# Pairing a minibinder with a hydrolase's strand edge

How does a small protein grip a surface that offers bare backbone, scattered charges and small nonpolar patches? Water already satisfies the polar groups, so a binder must replace the hydrogen bonds it displaces. Our target is a bacterial dienelactone hydrolase domain-containing protein.

Target sequence: MSQQVCRLEKEITKKLMLDYLLHIPQSYDPNSGQKWPVILFLHGAGERGSDIELVKIHGIPLIAERDPEFPFISISPQCPEGSDWNAEKDAVMQVLDEVMANYGTDPARVYVTGLSMGGYGTWQLAAENPGRFAAAVPICGGGIPKMAGKLKDTPVWAFHGAKDDVVPLAASEEMVQALQSIGGDAKLTVYPEANHDSWSETYDNPELYEWLLRHQLLTRP

Starting binder: MSTAEEVLEAGKALIRAAKGDPSARVTLGLSNGKFTIVYKSKKETVEIELPNMETVKELFEVFRQ

Computed backbone of the complex, before any changes:
């Protein structure tokens, strides 16, 4: 009785399609040589669908709609109905890459953030793409604590409402504690009186954007 | 009372002060090589360096009480 070593080798083609909002700061000048910081934003479950205007209801795209000079190039894809950010992760990263190829973006200052379903997406995308994001801001989400090692070099600022009855506070606590236990730069802001909406106050706070801009990807030995 | 016990009790007091104040928030974590608790409200910001991760874990539990 013997076993044989065999190999499957096959190429498959995957069509990626994803609608997104793109914010370009009004002062952007393609001829200036200026490199802009980038925010990739992942919305919650309620904004899934095919009507892109839903994406403007919460988070970064809401801020950018109110402020044409919002000082980030921001990318806000819409998750299709019946899908999630795990299923769409290849398309999301392709969108990011294409925007970075077509605009004066700073590859050392790319950030990922999201809320609820997008908070989970933020943890996952940052962990699966080490070296692509200078910092991550997951809001009222969670992840897989055993994957904390992949985030050791990614600063994380997580946010959660203590009274959240959709995603329990423990979901953020366990991710942040897992990172802290291996020496990762991770902190959690808790709003003691907030329910599931912990993102409105967070995105309205200028300290968030100041914190992001303090982080850059570096060449490492 | 040890210095670590004093810091833990001070951290608990900050969390309790934040409860019932919609303007307040509390940040716990490791940043710039230091464990800290930061309380922030409309009127003030208070920051305390925490001695270790065990203190951070105990303070996280206070939010559940």
């Amino acid at each position: 009785m013997s076993q044989q070593v065999c190999r499957l080798e096959k190429e498959i083609t995957k069509k990626l399609m994803l609608d997104y909002l793109l914010h370009i700061p009004q002062s952007y000048d393609p001829n200036s040589g200026q490199k802009w910081p980038v925010i990739l934003f992942l919305h919650g479950a309620g904004e899934r669908g095919s009507d892109i205007e839903l994406v403007k209801i919460h988070g970064i795209p809401l801020i950018a709609e109110r402020d044409p000079e919002f000082p980030f190039i921001s990318i806000s894809p819409q998750c299709p109905e019946g899908s999630d950010w795990n299923a769409e992760k290849d398309a999301v990263m392709q969108v990011l890459d294409e925007v970075m190829a077509n605009y004066g973006t700073d590859p050392a200052r790319v950030y990922v953030t999201g809320l609820s379903m997008g908070g989970y997406g933020t943890w996952q995308l940052a962990a699966e793409n080490p070296g692509r994001f200078a910092a991550a801001v997951p809001i009222c989400g969670g992840g897989i604590p055993k994957m904390a090692g992949k985030l050791k070099d990614t600063p994380v600022w997580a946010f959660h409402g203590a009274k959240d009855d959709v995603v329990p506070l423990a979901a953020s606590e366990e991710m942040v504690q897992a990172l802290q236990s291996i020496g990762g730069d991770a902190k959690l802001t808790v709003y003691p009186e907030a329910n599931h909406d912990s993102w409105s106050e967070t995105y309205d706070n200028p300290e968030l954007y100041e914190w992001l801009l303090r982080h850059q990807l570096l060449t490492r030995p | 009372m040890s210095t670590a016990e004093e810091v833990l009790e001070a951290g608990k007091a900050l969390i309790r002060a934040a409860k019932g104040d919609p303007s307040a928030r509390v940040t716990l974590g490791l940043s710039n090589g230091k464990f800290t608790i930061v309380y922030k409200s409309k009127k003030e910001t208070v920051e305390i360096e925490l001695p270790n991760m065990e203190t951070v874990k105990e303070l996280f539990e206070v939010f559940r009480q």

Every structure and every effect on binding here comes from computation, not experiment.

The binder has 65 residues, so any higher residue number belongs to the target. Its first strand pairs with the target's backbone from Ala186 to Val190, while its second helix lies against the helical stretch from Leu169 to Ser181. We compare each mutant with the reference, the best design so far, and keep its mutations only if it ranks higher.

## Leu28 to Tyr

We begin in the binder's first strand, where Leu28 hydrogen-bonds, backbone to backbone, with target Leu188. With tyrosine here, the mutant ranks lower.

The bond survives, and binder Phe63 gains contact with Ala162 and Pro192. Perhaps the ring fits leucine's space poorly.

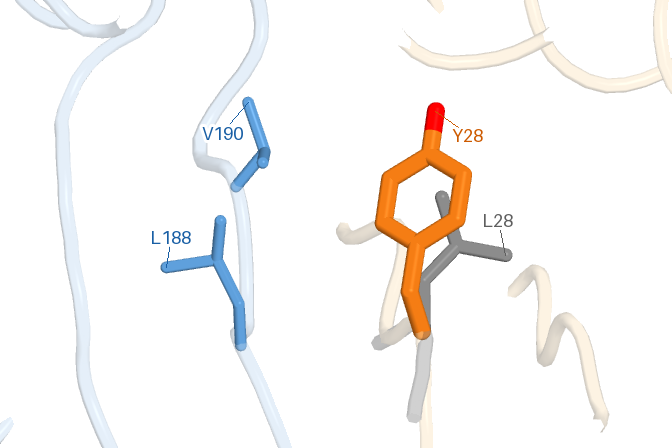
Leu28 to Tyr, with the old side chain gray, the new one orange, and target Leu188 and Val190 blue. Each close-up shows one of several predicted models, with close polar atoms joined by dashes; some don't hold up in repeat predictions, and the text doesn't count them.

## Asp21 to Tyr and Val56 to Thr

Asp21, in a binder loop, grazes Glu193, and Val56, in the second helix, grazes Gln180. This pair ranks lower.

Both new residues remain just as peripheral, so the contacts offer no explanation.

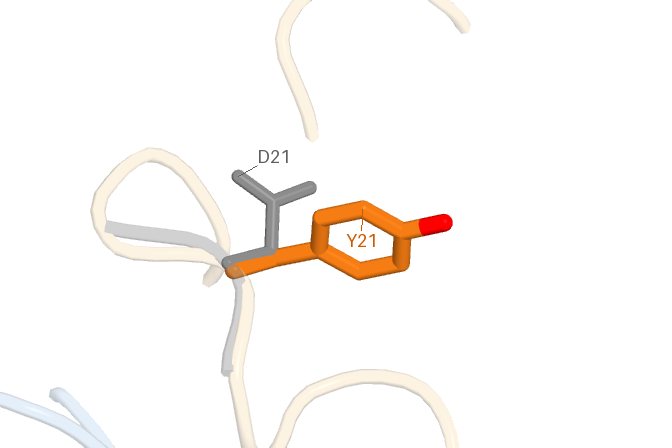
Asp21 to Tyr, with no target residue near enough to draw.

## Leu30 to Pro and Arg64 to Met

On the strand, Leu30 rests against Gly183 and pairs with the backbone of Ala186. On the helix, Arg64 forms a salt bridge with Glu173. The mutant ranks lower.

Pro30 touches Asp185, Ala186 and Lys187 but loses the backbone bond, while Met64 meets Ala170 and Glu173 without a charge. Proline lacks an amide hydrogen, making it a plausible culprit, though neither mutation is isolated.

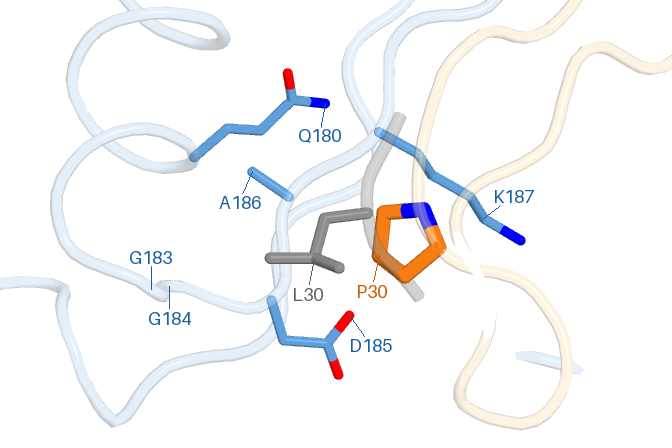
Leu30 to Pro, beside target Gln180 and Gly183 through Lys187.

## Leu28 to Val and Leu30 to Asp

These strand leucines pair with target Leu188 and Ala186, respectively. Replacing both gives a design that ranks far lower.

The backbone bonds persist, but Asp30 sits near the target's Asp185. Charge repulsion probably contributes, and the shorter valine may too.

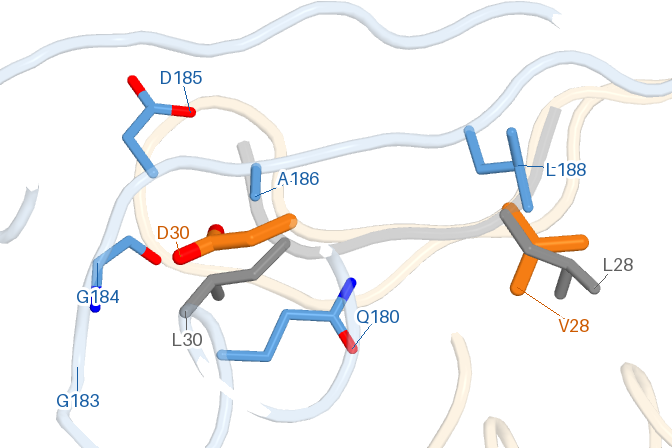
Leu28 to Val and Leu30 to Asp, near target Asp185, Ala186 and Leu188.

## Arg25 to Lys, Gly29 to Asn and Leu30 to Tyr

All three lie in the strand. Arg25 lies across Thr189 and Tyr191 and forms salt bridges with Glu201 and Glu207. Gly29 skims Gln180, Ala186 and Lys187, and Leu30 meets Gly183 and Ala186. Together, the mutations rank far lower.

Lys25 keeps the packing without the bridges, Asn29 leans on Lys187, and Tyr30 adds Gln180 and Gly184. Extra bulk at 29 and 30 may strain the pairing, but we cannot separate the effects.

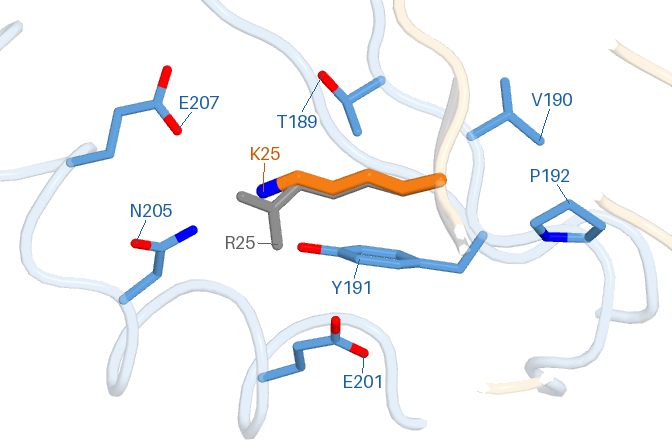
Arg25 to Lys, with target Thr189, Tyr191, Glu201 and Glu207.

## Leu28 to His

We return to the backbone partner of target Leu188. Histidine ranks far lower than the reference.

It keeps that bond and even adds packing against Leu188. A polar ring may be costly to bury beside this nonpolar side chain.

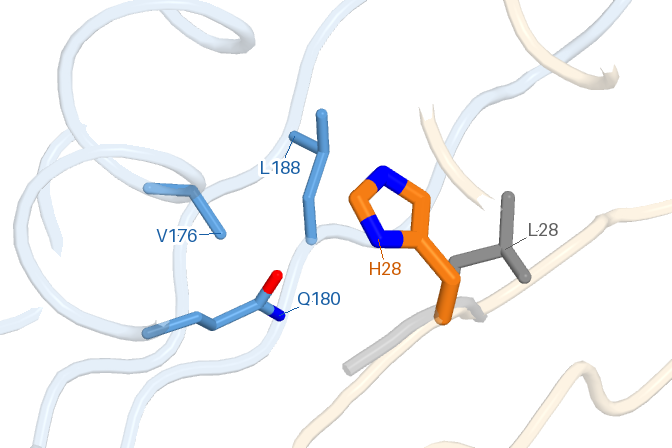
Leu28 to His, among target Val176, Gln180 and Leu188.

## Ala24 to Ile

Ala24, in the loop before the strand, brushes Tyr191 and Pro192. The larger residue ranks lower.

Isoleucine makes the same faint contacts, leaving the cause unclear.

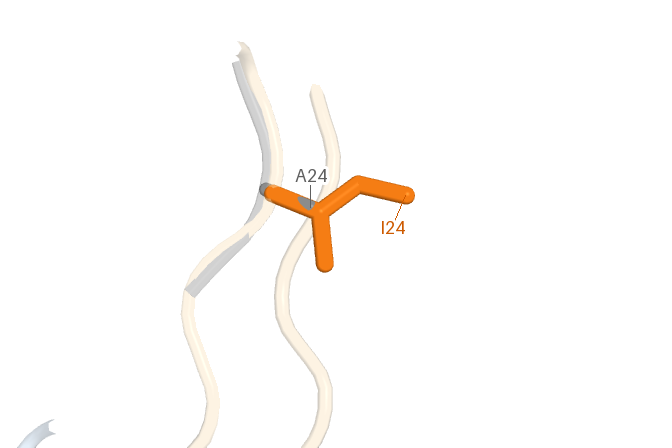
Ala24 to Ile, with no target residue within drawing distance.

## Met53 to Phe and Gln65 to Glu

Met53, on the second helix, sits against Gln177, Gln180 and Ser181. The terminal Gln65 has no lasting contact with the target. This mutant ranks higher and becomes the reference.

Phe53 covers the same residues, and Glu65 stays free. A rigid, flat ring may settle better over the glutamines, although the added charge could also matter.

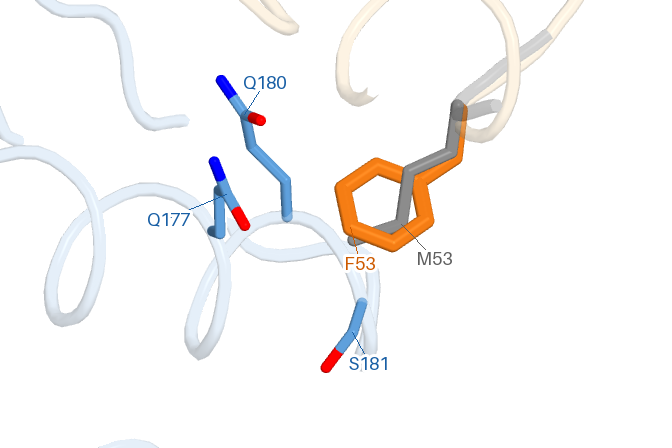
Met53 to Phe, against target Gln177, Gln180 and Ser181.

## Val26 to Ala, Leu28 to Met and Ser31 to Gly

Along the strand, Val26 and Leu28 pair with Val190 and Leu188, and Ser31 hydrogen-bonds to Asp185. The combination ranks far lower.

Backbone pairing remains, but Gly31 loses the bond to Asp185. Alanine and glycine also favor strands less than the residues they replace, which may loosen this segment.

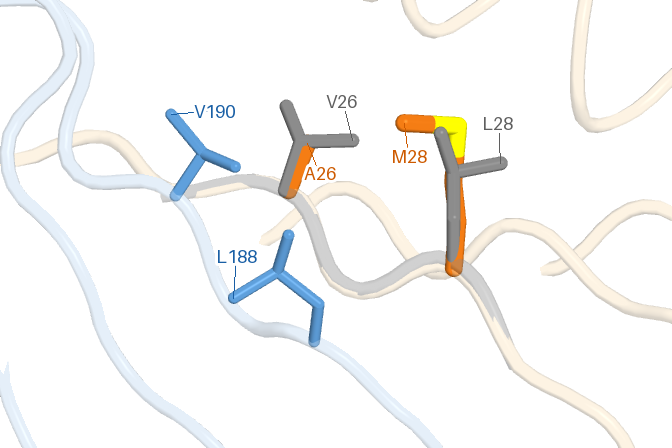
Val26 to Ala and Leu28 to Met, opposite target Leu188 and Val190.

## Leu28 to Pro and Lys57 to Met

Leu28 bonds to target Leu188, while Lys57, on the helix, only just reaches Gln177. This mutant ranks far lower.

The prediction yields no reliable placement, so we cannot read new contacts. Proline in mid-strand probably disrupts the pairing.

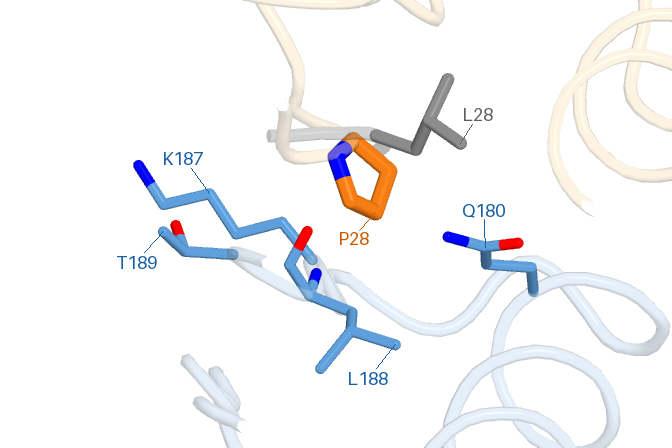
Leu28 to Pro, laid onto the reference's pose beside target Gln180, Lys187, Leu188 and Thr189.

## Arg25 to Leu, Thr27 to Met and Phe53 to His

In this reference, Arg25 contacts Thr189 and Tyr191 and bridges to Glu201. Further along the strand, Thr27 touches Lys187 and hydrogen-bonds to Thr189. Phe53 covers Gln177, Gln180 and Ser181. The triple mutant ranks lower.

Packing persists throughout, and His53 gains a hydrogen bond to Gln180, but the salt bridge and threonine's bond disappear. Losing that bond or making the ring polar could account for the drop.

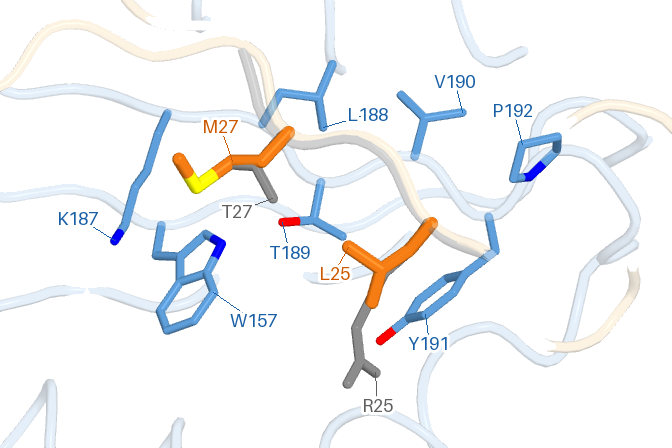
Arg25 to Leu and Thr27 to Met, over target Trp157 and Lys187 through Pro192.

## Arg64 to His

Arg64, at the end of the helix, pairs its charge with target Glu173. Histidine ranks higher, and we carry it forward.

His64 both hydrogen-bonds to Glu173 and rests against it. This mutation stands alone, so it earns the credit. A compact ring may fit here more snugly than a long, flexible arginine.

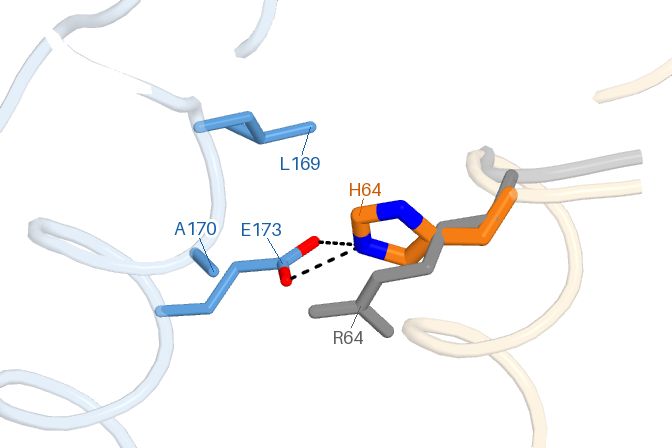
Arg64 to His, near target Leu169, Ala170 and Glu173.

## Ala4 to Pro, Arg25 to Ala and Val56 to Thr

Ala4, in the first helix, makes no consistent target contact. Arg25 still meets Thr189, Tyr191 and Glu201, and Val56 lightly touches Gln180. The mutant ranks higher, so all three mutations enter the reference.

Ala25 retains only Tyr191, while Pro4 and Thr56 add nothing, so the contacts do not explain the gain. The salt bridge appears dispensable, which cautions us against blaming its loss for earlier drops. Notice also that Thr56 previously appeared in a lower-ranking mutant.

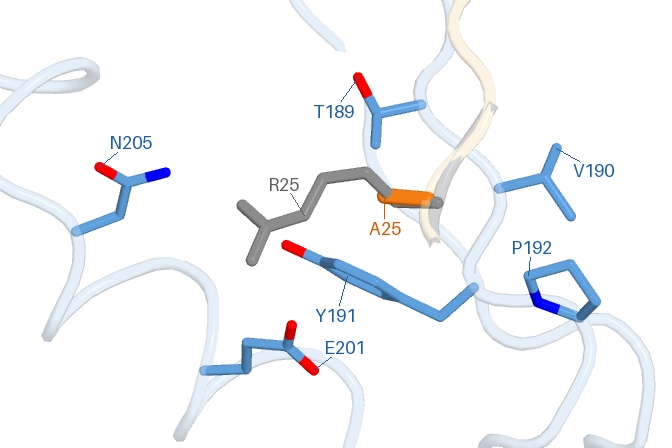
Arg25 to Ala, with target Thr189, Tyr191 and Glu201.

## Gly29 to Glu and Phe63 to Val

Gly29 skims Gln180, Ala186 and Lys187, while Phe63 reaches from the helix onto Leu169 and Val190. The result ranks far lower.

Glu29 lies against Lys187, and Val63 keeps Val190 but loses Leu169. Uncovering that nonpolar patch may hurt, as may adding a side chain at 29.

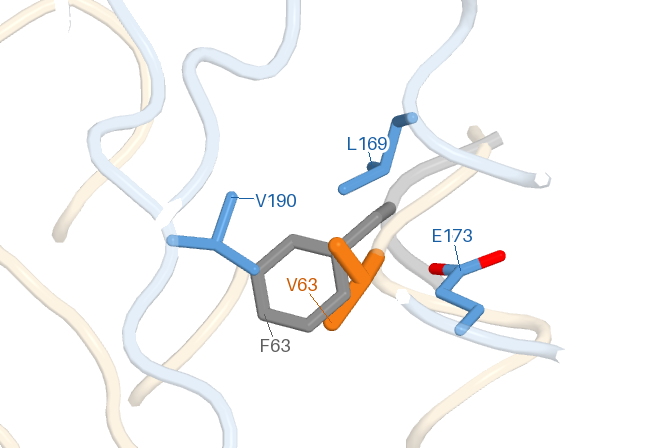
Phe63 to Val, beside target Leu169, Glu173 and Val190.

## Ser31 to His and Phe60 to Gln

Ser31 now only brushes Asp185, and Phe60, on the helix, presses against Glu173, Gln177 and Leu188. This mutant ranks about level, and the reference stays.

His31 touches and hydrogen-bonds to Asp185, and Gln60 does likewise with Glu173. The new polar contacts may offset the lost aromatic packing.

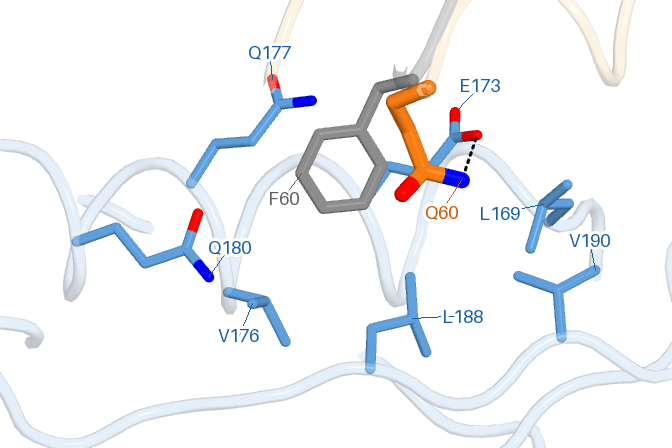
Phe60 to Gln, among target residues including Glu173, Gln177 and Leu188.

## Ala24 to Leu and Gly29 to His

Ala24 sits at the fringe of Val190, Tyr191 and Pro192, and Gly29 still skims Gln180, Ala186 and Lys187. Enlarging both ranks far lower.

Leu24 stays peripheral. His29 hydrogen-bonds to Asp185 and touches Lys187, but binder Leu30 loses Gly183 and Phe53 loses Ser181, suggesting that the added bulk shifts the binder.

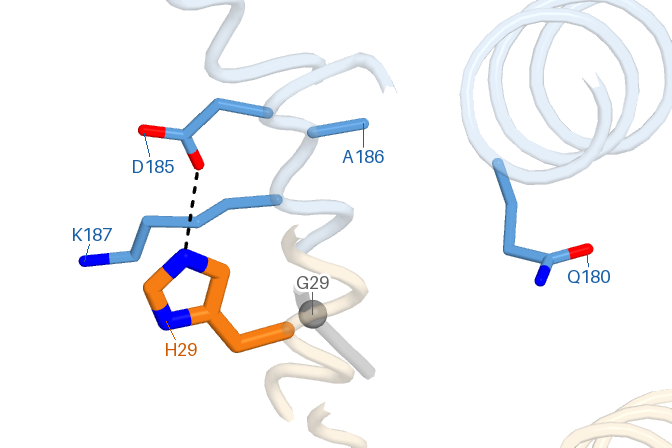
Gly29 to His, near target Gln180, Asp185, Ala186 and Lys187.

## What this target asks of a binder

The best design carries Ala4 to Pro, Arg25 to Ala, Met53 to Phe, Val56 to Thr, Arg64 to His and Gln65 to Glu. It ranks far higher than the start, and its interface is predicted with confidence.

Final binder: MSTPEEVLEAGKALIRAAKGDPSAAVTLGLSNGKFTIVYKSKKETVEIELPNFETTKELFEVFHE

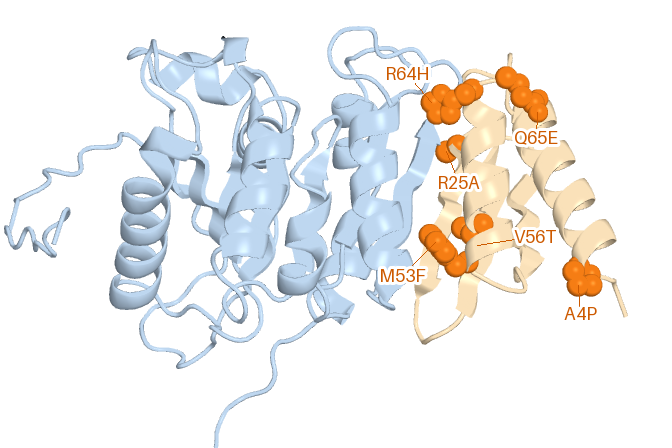
The final complex, with the target pale blue, the binder pale orange and the mutated side chains as orange spheres.

The predictions favor a strand whose Val26, Leu28 and Leu30 pair with the backbone of target Val190, Leu188 and Ala186, with Thr27 hydrogen-bonding to Thr189. Leucine at 28 has the most direct support, since tyrosine and histidine each rank lower on their own. At the margins, binder Gly20 bonds to Glu193 and Lys40 bridges to Glu207, though neither is tested.

On the helix, the favored design places phenylalanines at 53, 60 and 63, covering the target's glutamines and its nonpolar Leu169, Leu188 and Val190. Position 60 tolerates glutamine, at least alongside His31. Facing Glu173, histidine at 64 outranks arginine, and back on the strand, position 25 can be small and uncharged.

The predictions argue against proline in the pairing strand, polar rings at 28 and a negative charge at 30, beside target Asp185. They also suggest keeping Ala24 small and retaining Gly29, although that glycine is only ever replaced alongside other mutations.